# Reading side-chain swaps in a minibinder against 5-formyltetrahydrofolate cyclo-ligase

The starting design is a 92-residue minibinder whose three helices and adjoining loops lie against an arginine-rich surface of its target, 5-formyltetrahydrofolate cyclo-ligase from Gammaproteobacteria. All structures and binding outcomes here are computed, with no measurements behind them.

Target sequence: MDRQQLRKQMRLKRRALSRKQQTTASEGLKRVLIRNPILLGRKRLAFYLASDGEISTQPLLKWALATGKECYLPVLHPVRHNRLWFVRYRPGCPMKRNKYGIDEPCGVRNPRVPAWGLDLVLLPLVAFDPFGGRLGMGGGYYDRTFAYKHRRGGMKGPKLLGLAHELQKTERLELASWDIPLAGVATDRSLYIS

Starting binder: GNPRGAYDEARLDRQLARLERMPSASPDIIADLEEMLEFFEEEVAEFEGLIAAESAGRPVTADEREAYEVHRRNRDIIRRLLRKFRAAAAAQ

Computed backbone of the complex, before any changes:
């Protein structure tokens, strides 16, 4: 099955989840992650706002805010249109929809952080395998934003952790040469370390 | 542990502190610092504009002031690091 067909199949599967199933999955994801060493001691965390049936980070985001983490959301880069900015999020901050229908923090005065200044990035996946293979939405925004991680001898960037529903687990996937390495994948049921 | 996460540490701050203690750096580190400087220069300039506009009756929030202070500090550190590392590279 080619990458586009797999994307379509997995998106249909996750869209079919009920509101209750999505809520249960989001709480499961929080439980999987809140005691994991990957969160310990990290200050600047990037989340995403779930769309298109993606597993929700909301329970984890609320926990992170309550425990004093600096939380950021992706915003489409206004100049480098195929990249992401990361803007500080607090409950109640002004929001607007981007061209994909996803809410972004807005306002001329919202603090930003450079992508390489984050400590942990939680990013949505469409499919993954337990061996380090993964498939994103196809726009390449995260891959291009974090491309410096392939640079030998450079400064270390954030850890990148893919998030998905367990049902998005698939058979072995081949990574493309431009795919950035992930530290692992977390689901509502398990953490898969690559 | 601490319920607020007050003792969490930003990786970037640790990396910059380590680089301040180093006499030289690789070309890849210099290139990363140059990209970082571009970001912080833009952010500081934007926040300086916000501070100047405060005279028009719009107060700067605590979060905005904190972010400005961090960005300005990081810009100044990176400027200093690049001067050091470029000088070391030229001497070799």
């Amino acid at each position: 099955m080619d990458r586009q067909q797999l994307r379509k199949q997995m998106r249909l599967k996750r869209r079919a989840l009920s509101r209750k199933q999505q809520t249960t999955a989001s709480e499961g994801l929080k439980r999987v992650l809140i005691r994991n060493p990957i969160l310990l001691g990290r200050k600047r965390l990037a989340f995403y706002l779930a769309s298109d049936g993606e597993i929700s980070t909301q329970p984890l985001l609320k926990w992170a805010l309550a425990t004093g983490k600096e939380c950021y959301l992706p915003v489409l880069h206004p100049v480098r249109h195929n990249r992401l900015w990361f803007v500080r999020y607090r409950p109640g901050c002004p929001m607007k929809r981007n061209k994909y229908g996803i809410d972004e923090p807005c306002g001329v005065r919202n603090p930003r952080v450079p992508a390489w200044g984050l400590d942990l990035v939680l990013l949505p996946l469409v499919a993954f395998d337990p061996f380090g293979g993964r498939l994103g939405m196809g726009g390449g925004y995260y891959d291009r934003t974090f491309a410096y991680k392939h640079r030998r001898g450079g400064m270390k960037g954030p850890k990148l952790l893919g998030l998905a529903h367990e049902l998005q687990k698939t058979e072995r996937l081949e990574l493309a040469s431009w795919d950035i390495p992930l530290a692992g994948v977390a689901t509502d049921r398990s953490l898969y370390i690559s | 542990g601490n319920p607020r996460g007050a003792y969490d540490e930003a990786r970037l701050d640790r990396q910059l502190a380590r680089l301040e203690r180093m006499p030289s750096a690789s070309p890849d580190i210099i290139a990363d610092l140059e990209e970082m400087l571009e970001f912080f220069e833009e952010e500081v300039a934007e926040f300086e504009g916000l501070i100047a506009a405060e005279s028009a009756g719009r107060p700067v929030t605590a979060d905005e002031r904190e972010a400005y202070e961090v960005h300005r500090r990081n810009r100044d550190i990176i400027r200093r690091l690049l001067r050091k590392f470029r000088a070391a590279a030229a001497a070799q």

The binder's first two helices gather nonpolar side chains around target Trp116 and Met155, while acidic residues on helix 2 pair with target Arg80, Arg112 and Arg151. The opening loop lies by target Thr67 and Lys69, and helix 3 reaches target Arg109. Each variant is compared with the parent sequence, meaning the best design at that point.

## Arg11 to Gln and Glu38 to Asp

Binder Arg11, in helix 1, hydrogen-bonds to the target backbone at Trp116, Leu118, Lys156 and Gly157. Glu38, in helix 2, forms a salt bridge with target Arg80. Are Gln11 and Asp38 together neutral for binding?

No, they are predicted to be very detrimental, and no reliable pose emerges. Shorter side chains may fail to reach these partners, though neither swap can be blamed alone.

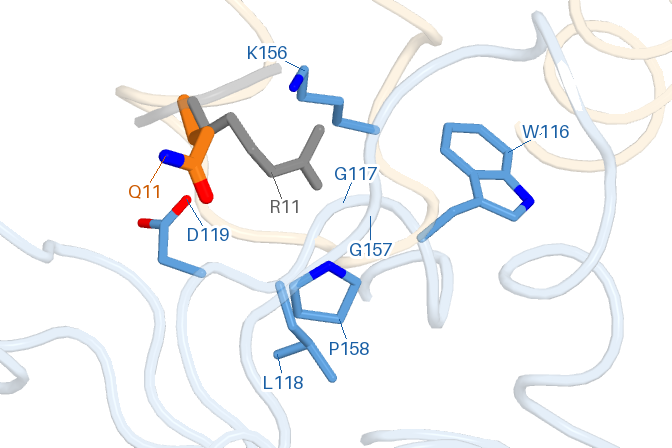
Arg11 to Gln, overlaid on the parent's pose near target Trp116 and Lys156, with the old side chain gray, the new one orange and target residues blue. The close-ups each come from a single predicted structure, whose polar contacts are dashed; the discussion ignores those that don't recur across predictions.

## Asp13 to Asn and Leu16 to Lys

In binder helix 1, Asp13 grazes target Arg44 and Leu16 grazes target Met155. Gain, loss or no change from Asn13 with Lys16?

A large predicted loss, with the binder's placement uncertain. Such light contacts explain little, but added net positive charge may suit this basic surface poorly.

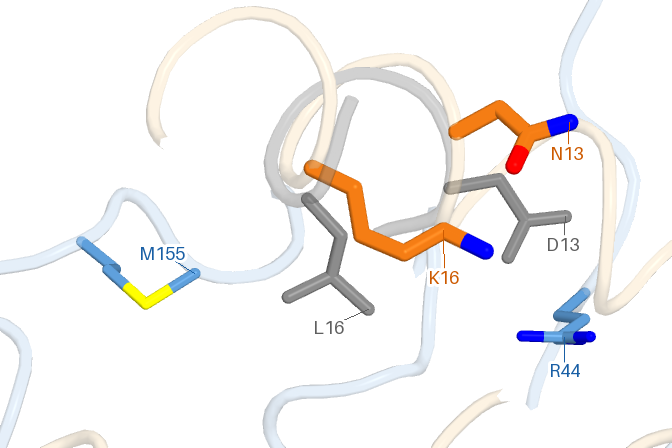
Asp13 to Asn and Leu16 to Lys, overlaid on the parent's pose beside target Arg44 and Met155.

## Arg4 to Thr and Asp8 to Tyr

In the binder's opening loop, Arg4 brushes target Thr67, while Asp8 rests against target Gly41, Arg42 and Lys43 and pairs with Lys69. Should Thr4 and Tyr8 go forward?

No; they are predicted to undermine binding, and the pose is unresolved. The acid's lost salt bridge is one possible cause.

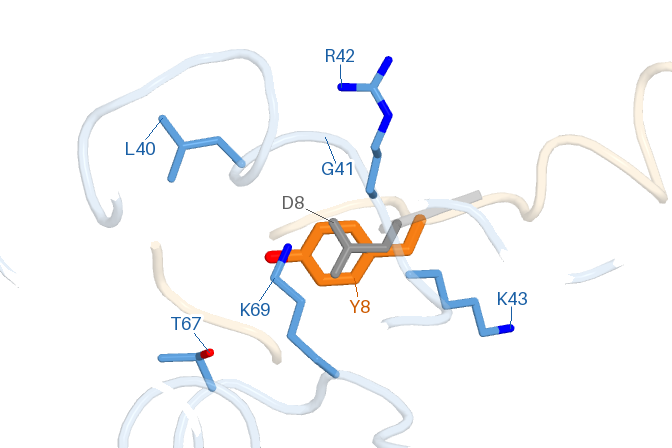
Asp8 to Tyr among target Gly41, Arg42, Lys43 and Lys69.

## Leu12 to Phe

Binder Leu12, in helix 1, lies against target Trp116 and Gly117. Is Phe a neutral change?

Yes, predicted binding is about the same, and the parent sequence stays. The ring touches the same residues, apparently adding little, while binder Glu9 loses a backbone hydrogen bond to target Gly41.

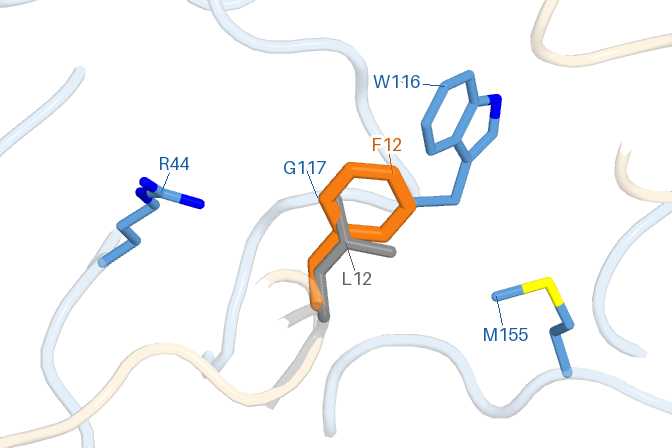
Leu12 to Phe beside target Trp116 and Gly117.

## Pro3 to Leu and Leu33 to Phe

Binder Pro3, in the opening loop, has no lasting target contact; Leu33, in helix 2, meets target Met155. Gain, loss or no change from Leu3 with Phe33?

A predicted loss, without a dependable pose. The ring may be too bulky here, or the loop may miss proline's stiffness.

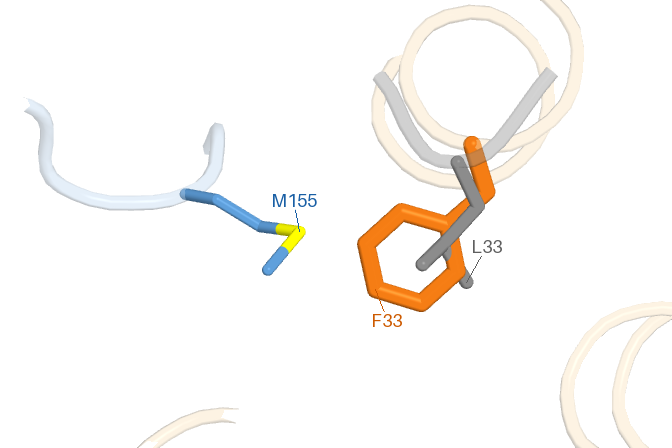
Leu33 to Phe, overlaid on the parent's pose at target Met155.

## Ile29 to Leu

Binder Ile29, in helix 2, sits against target Gly154 and Met155. Does Leu belong in the next round?

No; modelled binding weakens and the placement becomes uncertain. Since both side chains are nonpolar and equal in size, shape probably matters here.

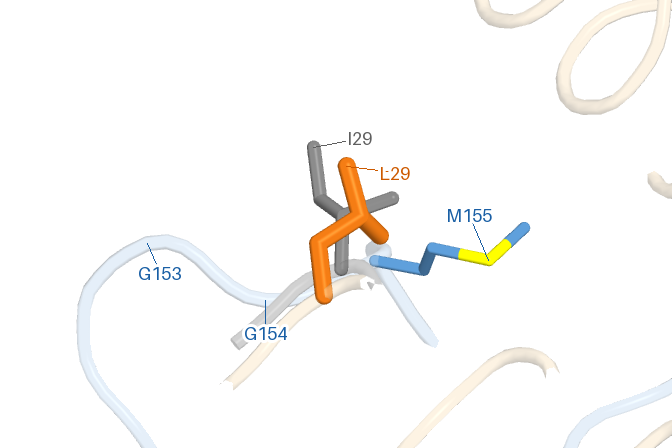
Ile29 to Leu, overlaid on the parent's pose by target Gly153, Gly154 and Met155.

## Asp32 to Phe

Binder Asp32, in helix 2, pairs with target Arg151, touches Met155 and hydrogen-bonds to its backbone. Is Phe neutral here?

No, it is predicted to be very detrimental, leaving no trustworthy pose. A phenyl ring can supply neither the charge nor the hydrogen bond, which likely explains the drop.

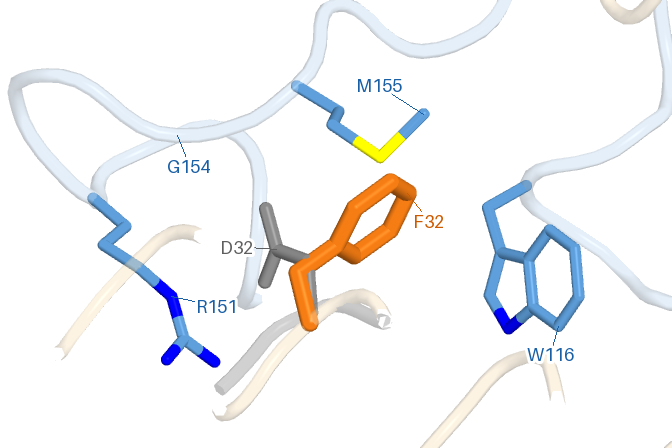
Asp32 to Phe, overlaid on the parent's pose near target Arg151 and Met155.

## Leu33 to Pro

Binder Leu33 contacts target Met155 from within helix 2. Gain, loss or no change from Pro?

A large computed loss, with no settled placement. Proline lacks the backbone hydrogen that a helix relies on, so it probably distorts this segment as well as removing leucine's contact.

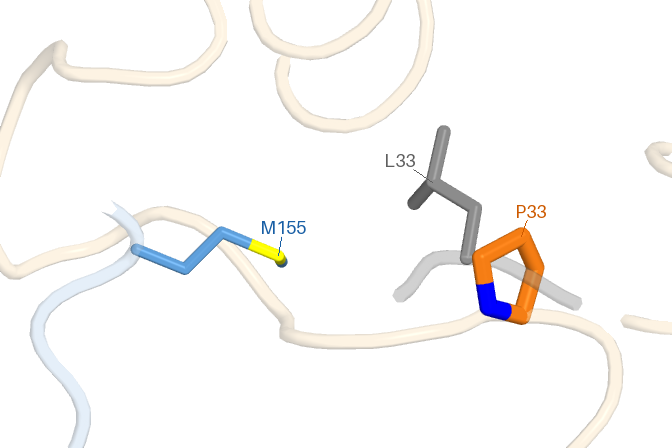
Leu33 to Pro next to target Met155.

## Arg4 to Tyr and Arg11 to Glu

Binder Arg4 only skims target Thr67, whereas Arg11 bonds to the target backbone around Trp116 and Lys156. Should Tyr4 and Glu11 go forward?

Yes; they are predicted to boost binding, and both enter the parent sequence. The pose shifts. Tyr4 lies against target Arg109 and Pro111 and hydrogen-bonds to the Arg109 backbone, while Glu11 forms a salt bridge with target Lys156. The opening loop gives up contacts with target Gly41, Arg42 and Thr67; binder Ala6 now meets target Val113, and binder Tyr7 reaches target Arg44 and Trp116. Shedding positive charge plausibly suits this surface, but the credit cannot be divided between the swaps.

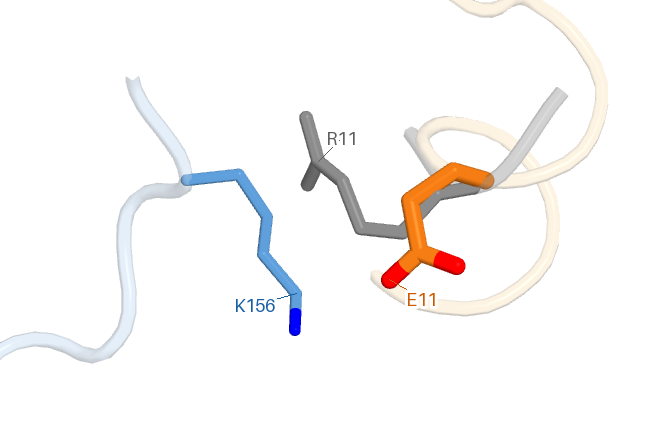
Arg11 to Glu at target Lys156, with the old binder overlaid on the new pose.

## Glu64 to Gln

Binder Glu64, in helix 3, forms a salt bridge with target Arg109. Is Gln neutral as far as binding goes?

Yes, roughly neutral in the prediction, so Glu64 stays. Gln64 makes no lasting contact, and binder Tyr4 loses its hydrogen bond. New salt bridges from binder Glu35 and Glu38 to target Arg83 may compensate.

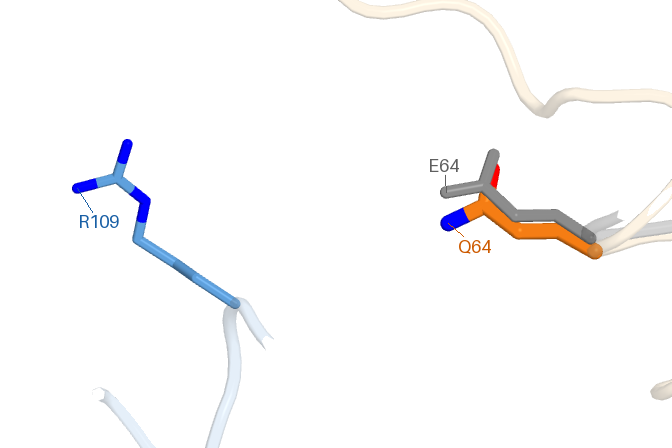
Glu64 to Gln near target Arg109.

## Ala6 to Pro and Phe39 to Trp

Binder Ala6, in the opening loop, touches target Val113; Phe39, in helix 2, nestles against target Trp85, Pro114 and Trp116. Gain, loss or no change from Pro6 with Trp39?

A large predicted loss. Pro6 adds contact with target Arg112, Trp39 trades target Trp85 for Val113, and binder Glu11 parts from target Lys156. A stiffer loop or larger ring may strain the fit, though the contacts hardly explain so large a drop.

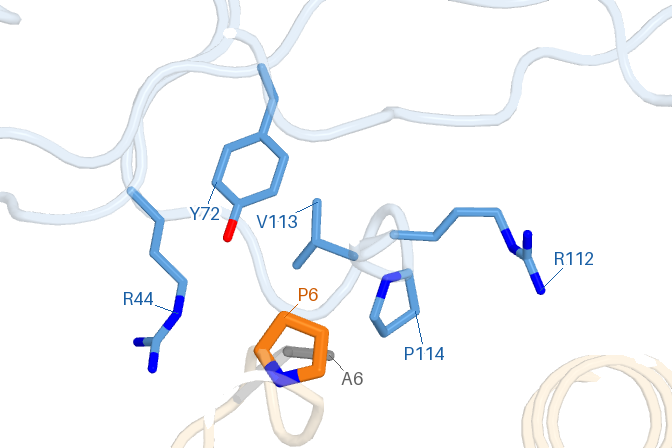
Ala6 to Pro beside target Arg112, Val113 and Pro114.

## Pro3 to Ile and Glu43 to Gln

Binder Pro3 now grazes target Arg88 and Pro111, and Glu43, in helix 2, pairs with target Arg112. Are Ile3 and Gln43 worth keeping?

No; they are expected to weaken binding. Ile3 finds no steady partner, Gln43 only brushes target Trp85 and Arg112, and binder Tyr4 and Glu11 lose contacts. The missing charge may contribute, as may the altered loop.

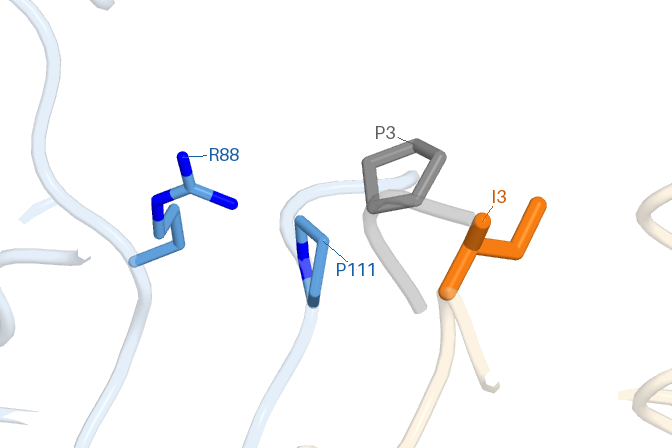
Pro3 to Ile near target Arg88 and Pro111.

## Tyr7 to Asn

Binder Tyr7, in the opening loop, leans on target Trp116, and its backbone hydrogen-bonds to target Arg44. Is Asn a neutral replacement?

No, it is computed to be detrimental. Asn7 merely skims target Lys43 and Arg44, and binder Tyr4 slides from target Pro111 toward Val113 and Pro114. The ring at position 7 probably helps seat the loop.

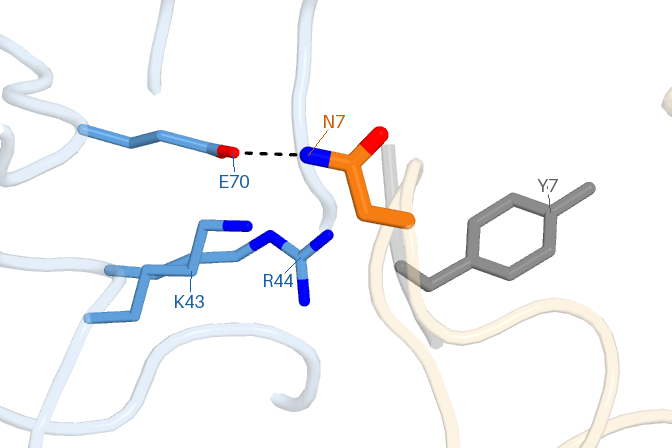
Tyr7 to Asn near target Lys43 and Arg44, with the old binder overlaid on the new pose.

## Asp32 to Met and Glu35 to Met

Both acids, on binder helix 2, pair with target Arg151 and touch Met155; Glu35 also meets target Tyr148. Gain, loss or no change from Met at both?

A large predicted loss, and the pose is unresolved. This fits the result for Phe32, suggesting that position needs its acid, although Met35 may share the blame.

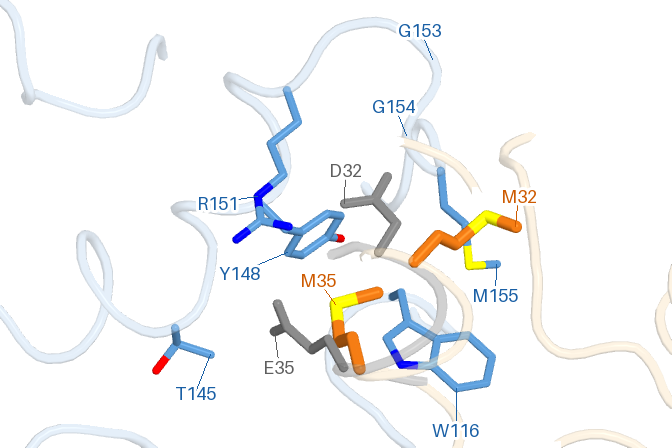
Asp32 to Met and Glu35 to Met by target Tyr148, Arg151 and Met155.

## Gly5 to Ile

Binder Gly5, in the opening loop, lightly touches target Arg44, Glu70 and Tyr72. Should Ile go into the next round?

Yes; predicted binding improves greatly, and Ile5 joins the parent sequence. Yet it only brushes target Arg44. Binder Glu35 switches its salt bridge from target Arg151 to Arg83, which binder Glu38 also engages, and binder Tyr7 loses its backbone hydrogen bond. These contacts do not explain the gain; replacing flexible glycine with a branched residue may steady the loop.

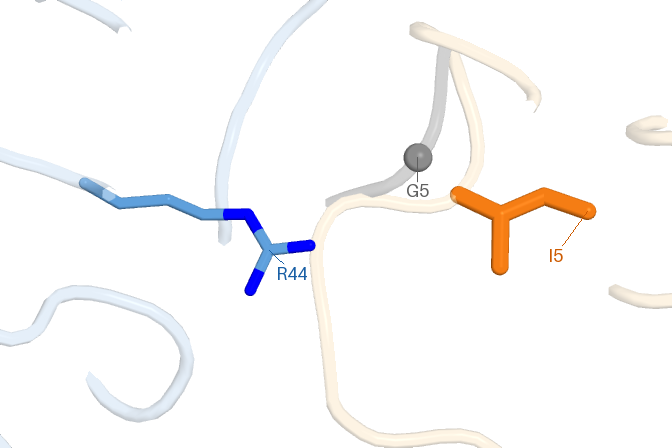
Gly5 to Ile beside target Arg44.

## Glu35 to Tyr

Binder Glu35 now pairs with target Arg83 and rests on Met155. Is Tyr a neutral change?

No, it is predicted to be beneficial and is carried forward. Tyr35 fits among target Arg83, Ala115, Trp116, Tyr148 and Met155 and hydrogen-bonds to the Thr145 backbone. Filling this largely nonpolar hollow with a polar-tipped ring seems to outweigh the lost salt bridge.

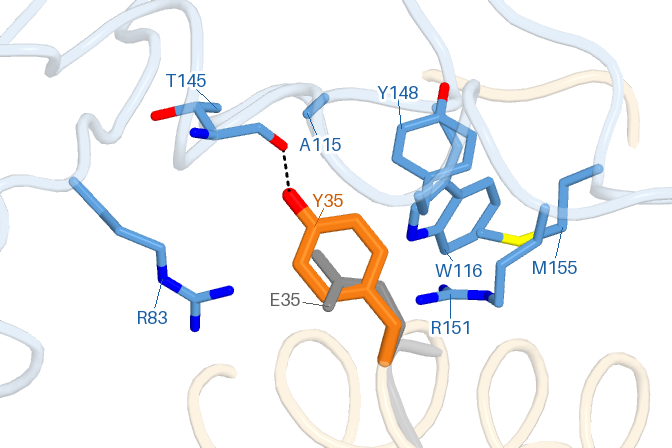
Glu35 to Tyr among target Arg83, Trp116, Thr145, Tyr148 and Met155.

## Tyr7 to Thr

In this parent sequence, binder Tyr7 covers target Pro114 and Trp116. Gain, loss or no change from Thr?

A modelled loss. Thr7 just grazes target Arg44, and binder Glu42 loses its bonds to target His77, Trp85 and Arg112, though some contacts form elsewhere. Like asparagine, threonine is probably too small to replace the ring.

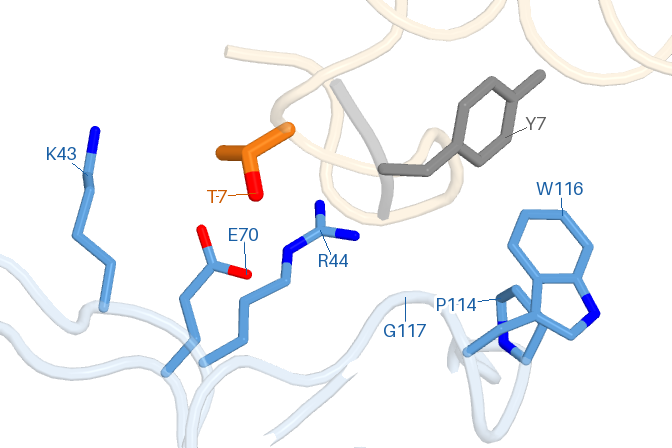
Tyr7 to Thr near target Arg44, Pro114 and Trp116.

## Tyr35 to Pro

Binder Tyr35 occupies the hollow lined by target Trp116, Tyr148 and Met155. Should Pro take its place?

No; it is predicted to undermine binding. Pro35 scarcely reaches target Trp116 and Tyr148, and binder Asp32 loses its salt bridge with target Arg151. Proline likely leaves the hollow empty and may bend the helix.

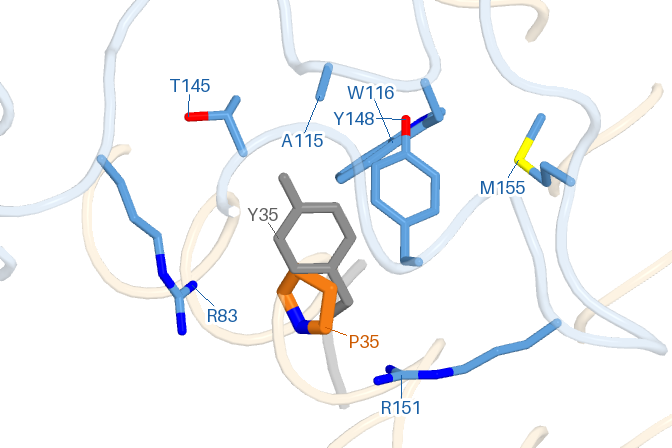
Tyr35 to Pro near target Trp116, Tyr148 and Arg151.

## What the target wants from a binder

The best design overall carries Arg4 to Tyr, Gly5 to Ile, Arg11 to Glu and Glu35 to Tyr. It is predicted to bind far better than the start, and its interface is modelled with confidence.

Final binder: GNPYIAYDEAELDRQLARLERMPSASPDIIADLEYMLEFFEEEVAEFEGLIAAESAGRPVTADEREAYEVHRRNRDIIRRLLRKFRAAAAAQ

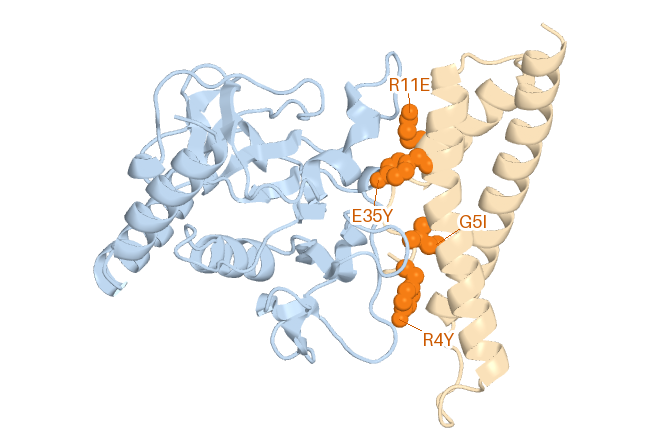
The final complex, with the target pale blue, the binder pale orange and side chains that differ from the start as orange spheres.

The predictions favor a helix 2 with a nonpolar centre flanked by acids. Binder Tyr35, Met36, Phe39 and Phe40 surround target Trp116. On one side, binder Asp32 holds target Arg151 and the Met155 backbone; on the other, binder Glu38, Glu42 and Glu43 engage the target's Arg80, Arg83 and Arg112 cluster. Several of these roles rest on modelled contacts alone.

In the binder's opening loop, the predictions favor Tyr7 against target Pro114 and Trp116, and isoleucine over glycine at position 5. Tyr4, lying on target Arg109 and Pro111, is supported only together with binder Glu11, which has no steady contact in the final complex.

They disfavor proline in helix 2, nonpolar replacements for binder Asp32, small polar residues at position 7, leucine at position 29 and, less certainly, added positive charge facing this basic target.